Scientist: A cysteine sits on a helix of this target, just past a run of glutamates. What does an antibody need to cover a site like that? The protein is a putative Se/S carrier protein-like domain-containing protein from Lachnospiraceae, possibly just one domain of it.

The target sequence is: MREKKEKLVVSFLTTTQAMAAEKYCQSNQIPGRLIPLPSEISAECGIAWCTGLEEEERICQVIQDGGIQATGIHRVYLYE

The starting Fv, with heavy chain (HC) and light chain (LC) each numbered sequentially, is: VH: EVQLVESGGGLVQPGGSLRLSCAASGFTFRSTFSHWVRQAPGKGLEWVGLIFLYISGTIYDPKFQDRATISADNSKNTAYLQMNSLRAEDTAVYYCARQTLDNIWYWGQGTLVTVSS VL: DIQMTQSPSSLSASVGDRVTITCRASRDINNYLNWYQQKPGKAPKVLIYYTDNLAEGVPSRFSGSGSGTDYTLTISSLQPEDFATYYCLQSLISPKTFGQGTKVEIK

Computed backbone of the complex, before any changes:
Amino acid sequence: MREKKEKLVVSFLTTTQAMAAEKYCQSNQIPGRLIPLPSEISAECGIAWCTGLEEEERICQVIQDGGIQATGIHRVYLYE
Amino acid sequence: EVQLVESGGGLVQPGGSLRLSCAASGFTFRSTFSHWVRQAPGKGLEWVGLIFLYISGTIYDPKFQDRATISADNSKNTAYLQMNSLRAEDTAVYYCARQTLDNIWYWGQGTLVTVSS
Amino acid sequence: DIQMTQSPSSLSASVGDRVTITCRASRDINNYLNWYQQKPGKAPKVLIYYTDNLAEGVPSRFSGSGSGTDYTLTISSLQPEDFATYYCLQSLISPKTFGQGTKVEIK
Repeated sequence: MREKKEKLVVSFLTTTQAMAAEKYCQSNQIPGRLIPLPSEISAECGIAWCTGLEEEERICQVIQDGGIQATGIHRVYLYE
Repeated sequence: EVQLVESGGGLVQPGGSLRLSCAASGFTFRSTFSHWVRQAPGKGLEWVGLIFLYISGTIYDPKFQDRATISADNSKNTAYLQMNSLRAEDTAVYYCARQTLDNIWYWGQGTLVTVSS
Repeated sequence: DIQMTQSPSSLSASVGDRVTITCRASRDINNYLNWYQQKPGKAPKVLIYYTDNLAEGVPSRFSGSGSGTDYTLTISSLQPEDFATYYCLQSLISPKTFGQGTKVEIK
């Protein structure tokens, strides 16, 4: 039986911003991956960065240091 | 000098609402979160929630999620806590705290909210 | 939620005593554990952050240790100004959670 896990999800309006966030996260060794924007966050299509809850502090630092304009940060239950 | 000043406390009727403010000054390091913590008279510390200071996002303790809203106005370096549907058990001193990148929390002096008929 | 169990709830001690306070987390918190001191009518004040780092201006008689789920605050020689309530805080995962507190009283 698959089990949902709570994840930290950062949303973006554009693919370019999401790809920039992925690069910065990889450079800072923050685990995660790009995912389709979960419908719980928005009915619009989009790309989001999904990471573990333990990354709360580091993800904020990376987004700020990278000058990335994220549209939000959310906690969502997702299948691994 | 780092300062956090809470305001907006006072006497509120059951079922009412209030909005607390937390004005920050003197920060020379980057802060990651602003927290709200409360303490009922004679009781321990209870975390209410946080706001991410750089991006839009909030996280709450589930017991407050339906009636608490944390916001910030970065141009005023101020965070806010709105609480609705207040009950007597919400009587507490409400503190704001700013978290540094080193996970150090700087606390304000608190503002008392009393919920009573 | 991560539960923080702090012990003892209270203790009586004399000036000069060695005091030990413990916190146990319900899961590994990877050293994301801070210690705070609170005196009546005052905001909490940080003593130790990230398990064992002494905050600026805090006397060296305070020390922290631990790992995984078990963490300890030690006051090597209690002073009159140390009579207060002490709290641990886990900050790894929200909701952030405090221990219930340890009141240190004069004997």

Colleague: Every structure and binding change here comes from computation, not measurement. At the start, HC Phe33, Phe52 and Tyr54 lie against the helix carrying target Cys60, while HC Ile55 and Ser56 meet a strand at target Ile73. The LC faces target Glu54 and Glu56.

Scientist: What happens with LC L92F, S94G and P95F together, all in CDR-L3?

Colleague: Computed binding goes down sharply, and no reliable pose emerges. LC Leu92 normally rests on target Glu54, Ser94 hydrogen-bonds to target Glu56 and Arg75, and Pro95 grazes Arg75. Removing a hydroxyl and a rigid proline while adding two rings may disrupt the loop, but the effects can't be separated.

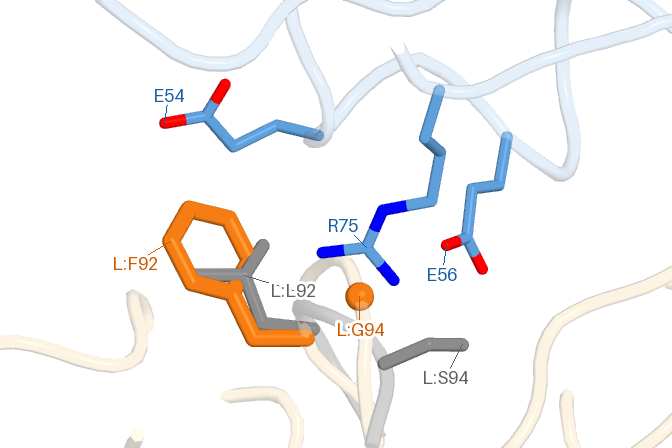
LC S94G and L92F overlaid on the earlier pose near target Glu54, Glu56 and Arg75, with old side chains gray, new ones orange and target residues blue. Each close-up shows one of several predicted models, with close polar atoms joined by dashes; the text counts only contacts that most of the models share.

Scientist: And LC L92R alone?

Colleague: The modelled interaction gets stronger, making this the current lead. Arginine rests on target Glu54 as leucine does. Its charge may suit this acidic loop, though it forms no salt bridge, so the contacts don't fully explain the gain. Elsewhere, HC Tyr54 reaches target Gly67, while HC Phe33 loses target Glu56 and Glu57.

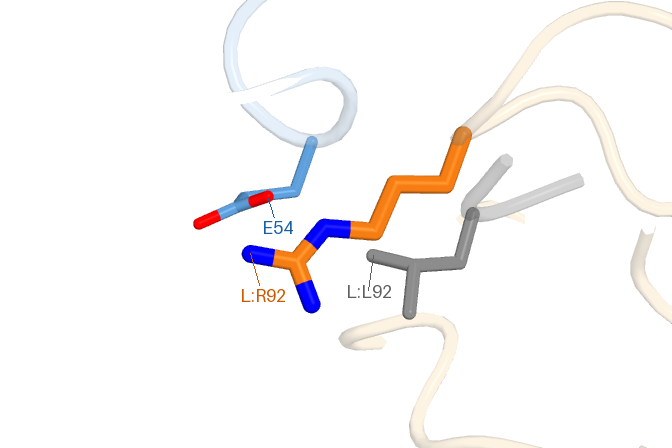
LC L92R beside target Glu54.

Scientist: How does HC F52V, in CDR-H2, compare?

Colleague: There is a large drop in computed binding, with no dependable pose. In the current lead, HC Phe52 covers target Cys60, Ile63 and Gln64. Valine is also hydrophobic, but probably too short to fill that space.

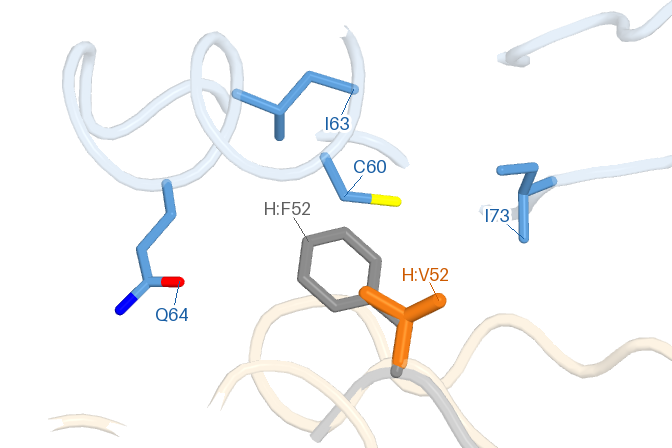
HC F52V with target Cys60, Ile63, Gln64 and Ile73.

Scientist: What about HC I59E, further along that loop?

Colleague: The modelled interaction gets much weaker, and the placement becomes uncertain. HC Ile59 lies against target Ile73. A carboxylate would be a poor partner for that hydrocarbon, and might also be repelled by target Glu56 nearby.

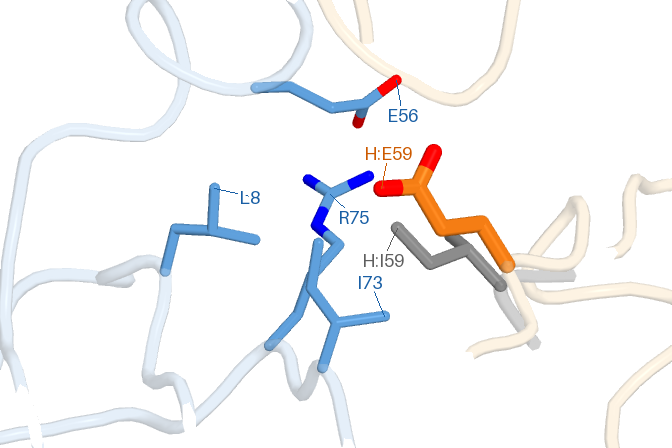
HC I59E overlaid on the earlier pose near target Glu56, Ile73 and Arg75.

Scientist: Suppose HC F52M is paired with G57D.

Colleague: Computed binding goes far down, again without a trustworthy pose. Flexible methionine may not replace the ring's broad contact with the helix. HC Gly57 just brushes target Ile73, where aspartate would add bulk and charge. Either change could be responsible.

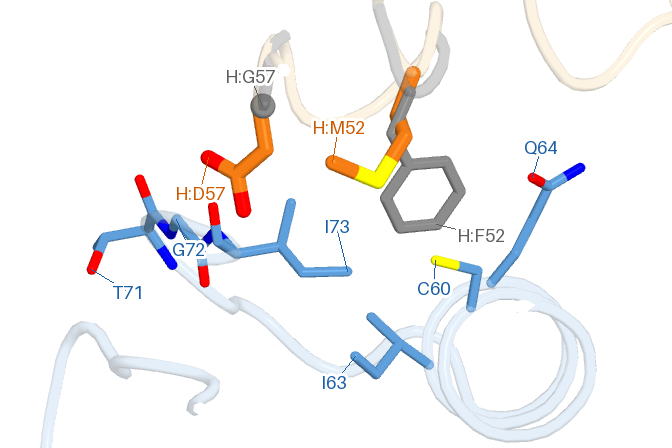
HC F52M and G57D overlaid on the earlier pose near target Cys60, Ile63 and Ile73.

Scientist: What do HC F33W in CDR-H1 and L101Q in CDR-H3 do?

Colleague: Computed binding goes up, and both join the current lead. HC Phe33 touches only target Cys60 by this point, whereas tryptophan spans Glu57, Cys60 and Gln61. HC Leu101 has no stable contact, but glutamine lies against target Gln61 and hydrogen-bonds to it through backbone. Fuller coverage of the helix plausibly outweighs a lost salt bridge between LC Lys96 and target Glu57.

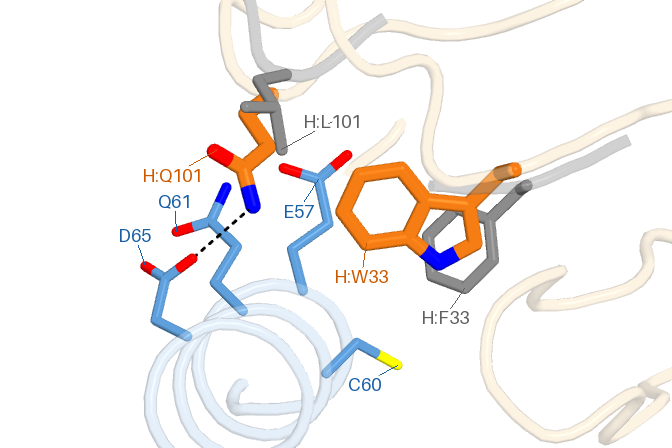
HC F33W and L101Q with target Glu57, Cys60, Gln61 and Asp65.

Scientist: Now take HC W33K and Y54F, with LC N30S in CDR-L1.

Colleague: The modelled interaction gets much stronger, so all three carry into the current lead. HC Lys33 trades tryptophan's contacts for salt bridges to target Glu56 and Glu57, and lies along Glu56. HC Phe54 gives up tyrosine's hydrogen bond to the target Ile68 backbone and its Gly67 contact, but adds Cys60 to Ile63 and Gln64. Neither residue at LC 30 contacts the target consistently. Matching the acidic pair with a positive charge is an appealing explanation, though this design doesn't isolate it.

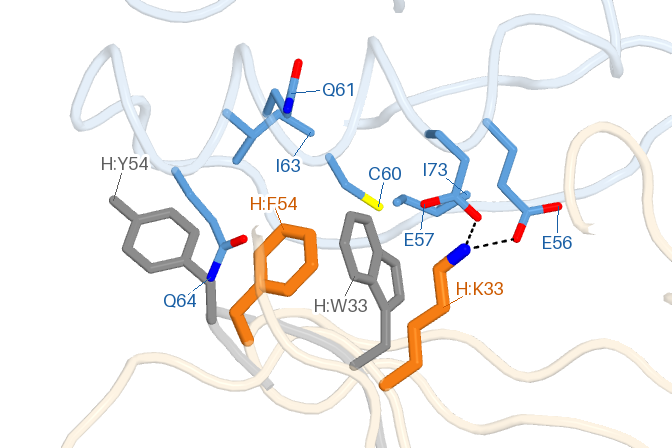
HC Y54F and W33K with target Glu56, Glu57, Cys60, Ile63 and Gln64.

Scientist: What if HC F54Y, HC Q101L and LC R92L restore three starting residues?

Colleague: Computed binding stays about level, and the current lead is kept. HC Tyr54 has none of phenylalanine's steady contacts. HC Leu101 swaps glutamine's hydrogen bond, now to target Asp65, for contact with Cys60, Gln61 and Gln64, perhaps compensating. LC 92 touches target Glu54 either way. This design differs from the start only by HC Lys33 and LC Ser30, which suggests the lysine matters a great deal.

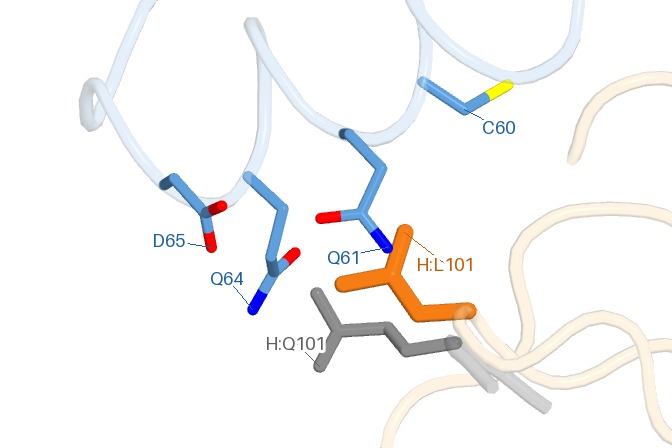
HC Q101L with target Cys60, Gln61, Gln64 and Asp65.

Scientist: How does HC F54W fare?

Colleague: It makes the modelled interaction weaker. Tryptophan keeps target Ile63 and Gln64 but loses Cys60, and HC Arg30 loses its hydrogen bond to the target Gln64 backbone. The larger ring seems to fit less well here.

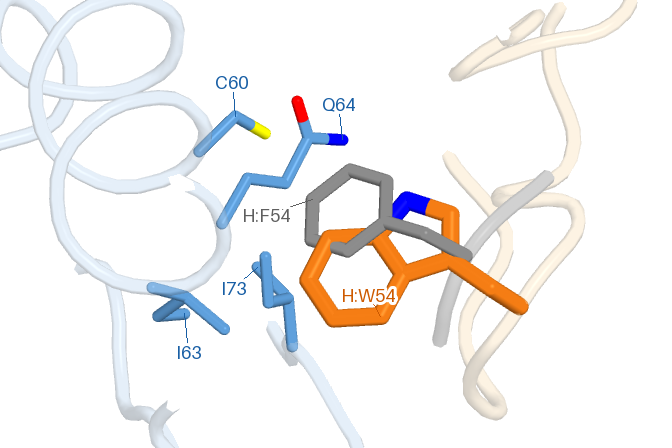
HC F54W with target Cys60, Ile63, Gln64 and Ile73.

Scientist: And HC T32S in CDR-H1 with N103L in CDR-H3?

Colleague: Computed binding hardly moves, so neither is kept. Serine, like threonine, only skims target Gln64. HC Leu103 reaches target Glu57, which asparagine doesn't steadily do, but HC Lys33 stops lying along Glu56. Those shifts may cancel.

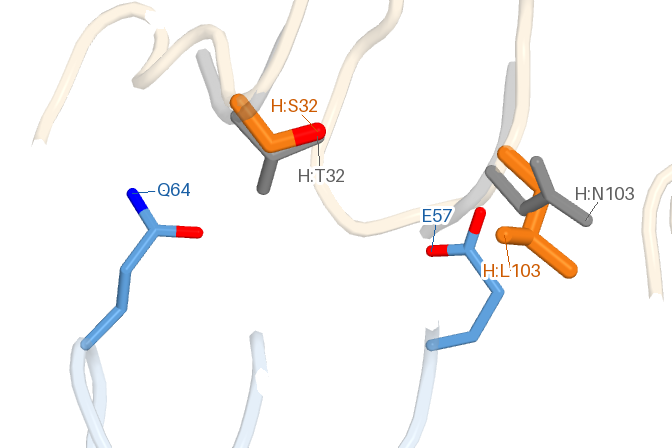
HC N103L and T32S with target Glu57 and Gln64.

Scientist: What comes of HC R30S in CDR-H1 with LC I93V in CDR-L3?

Colleague: The modelled interaction is essentially unchanged, and the current lead stands. Serine loses all of arginine's contact with target Gln64, although HC Gln101 picks up a hydrogen bond there. The shorter LC Val93 keeps target Glu54 and lets go of Leu53. These outer contacts appear dispensable, at least in this pairing.

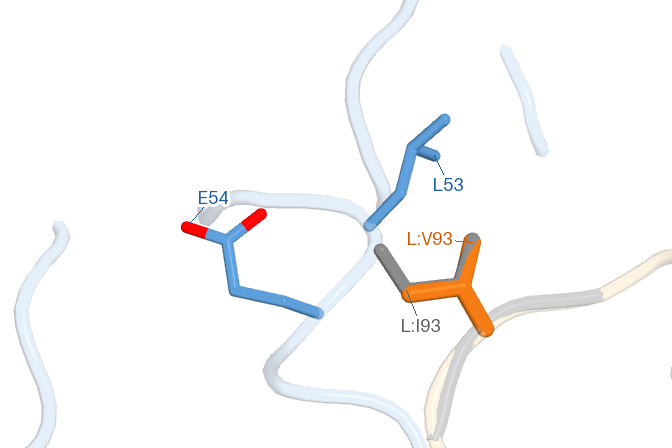
LC I93V with target Leu53 and Glu54.

Scientist: What does LC K96H do at the end of CDR-L3?

Colleague: Computed binding goes down. LC Lys96 forms salt bridges with target Glu56 and Glu57, while the shorter, mostly neutral histidine offers only a hydrogen bond to Glu57. The pose shifts, and HC Lys33 loses Glu56 too. New contacts along the helix apparently can't make up for the lost charge pairing.

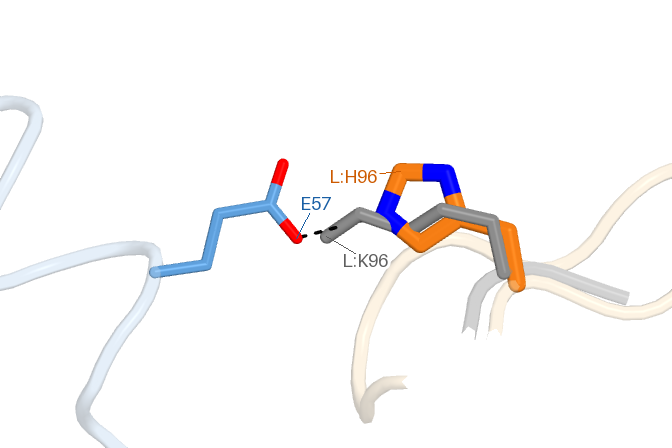
LC K96H beside target Glu57, with the old binder overlaid on the new pose.

Scientist: Consider HC L50N in CDR-H2 with LC R92H.

Colleague: The result is a weaker modelled interaction. The direct contacts don't show why: HC 50 still grazes target Glu56, and LC 92 still rests on Glu54. The cost may be indirect, since HC Ile55 and Ser56 lose target Thr71, and HC Lys33 no longer lies along Glu56.

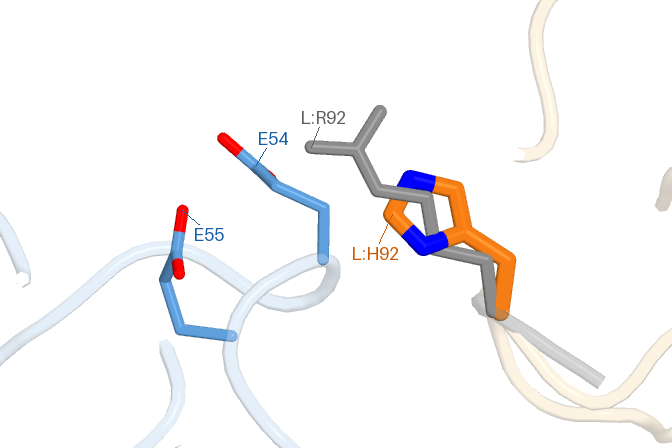
LC R92H with target Glu54 and Glu55.

Scientist: And HC K33R?

Colleague: Down goes computed binding. Arginine keeps both salt bridges but lacks lysine's close packing on target Glu56, and HC Phe52 loses target Glu56 and Cys60. Despite new hydrogen bonds elsewhere, the broader charged tip may disturb that neighbouring ring. Shape seems to count alongside charge.

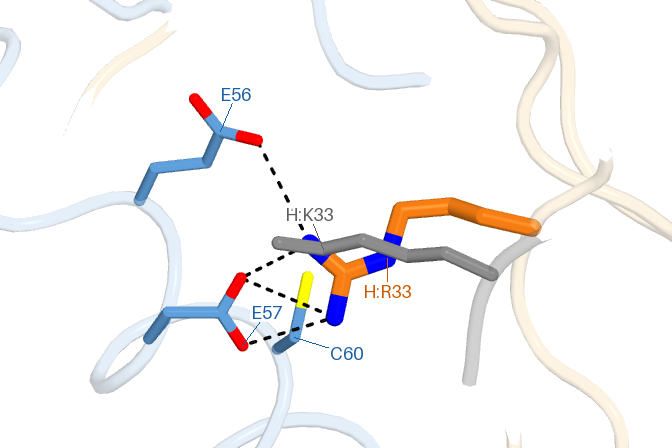
HC K33R with target Glu56, Glu57 and Cys60.

Scientist: What about HC T32S and F54H, plus LC Y32R in CDR-L1?

Colleague: The modelled interaction gets far weaker. HC His54 hydrogen-bonds to target Gln64 but leaves Cys60 and Ile63, while HC Ser32 remains marginal. LC Arg32 replaces tyrosine's packing on target Glu57 with a salt bridge, and HC Lys33 loses its own bridge there. Reduced hydrophobic cover and competition for one glutamate could both contribute.

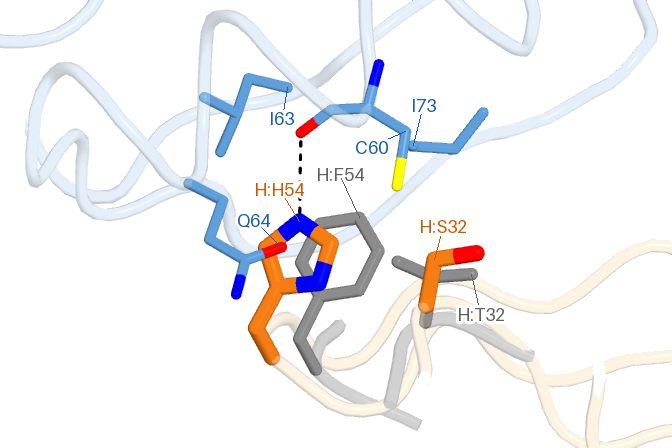
HC F54H and T32S with target Cys60, Ile63, Gln64 and Ile73.

Scientist: How about HC I55S in CDR-H2 with LC K96R?

Colleague: Computed binding goes down steeply. HC Ile55 stretches across target Ala70, Thr71, Gly72 and Ile73, whereas serine touches only Gly72, and HC Ser56 loses its backbone hydrogen bond to Ile73. LC Arg96 preserves both salt bridges, though LC Ile93 slips off target Glu54. The loosened strand contact is the likelier cause, but arginine may share the blame.

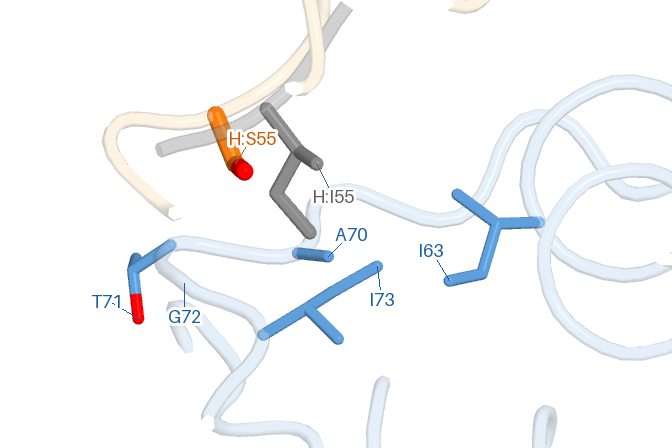
HC I55S with target Ile63, Ala70, Thr71, Gly72 and Ile73.

Scientist: Which design comes out best overall?

Colleague: The current lead, carrying HC F33K, Y54F and L101Q with LC N30S and L92R. Its modelled interaction is much stronger than the starting design's, and its interface is predicted with confidence.

Its sequence is: VH: EVQLVESGGGLVQPGGSLRLSCAASGFTFRSTKSHWVRQAPGKGLEWVGLIFLFISGTIYDPKFQDRATISADNSKNTAYLQMNSLRAEDTAVYYCARQTQDNIWYWGQGTLVTVSS VL: DIQMTQSPSSLSASVGDRVTITCRASRDISNYLNWYQQKPGKAPKVLIYYTDNLAEGVPSRFSGSGSGTDYTLTISSLQPEDFATYYCLQSRISPKTFGQGTKVEIK

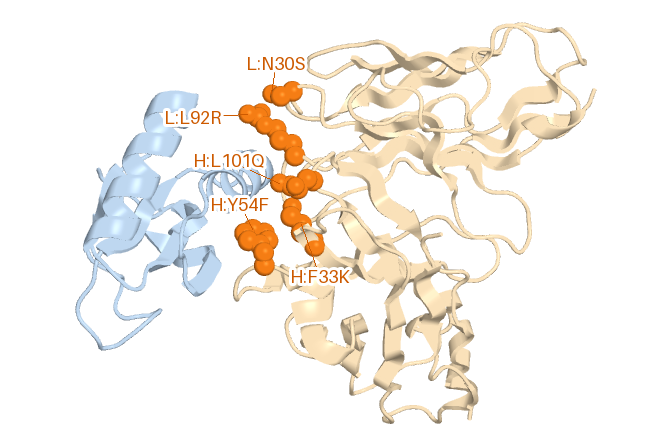
The whole final complex, with the target pale blue, the binder pale orange and side chains that differ from the start as orange spheres.

Scientist: So what does this target want from a binder?

Colleague: The predictions favor lysines at HC 33 and LC 96, each pairing with target Glu56 and Glu57. Beside them, they favor hydrophobic cover over target Cys60, Ile63 and Ile73, with phenylalanine at HC 52 and 54, although tyrosine at 54 is tolerated alongside other changes. They also favor isoleucine at HC 55 along the strand, where HC Ser56 pairs backbone to backbone with target Thr71 and Ile73. HC 30 and 101 and LC 93 look more forgiving.

The predictions argue against shrinking HC 52, enlarging HC 54 to tryptophan, putting an acid at HC 59, or using arginine at HC 33 or histidine at LC 96. Less certainly, since those changes come in groups, they disfavor polar residues at HC 54 and 55 and reshaping CDR-L3 around Ser94 and Pro95.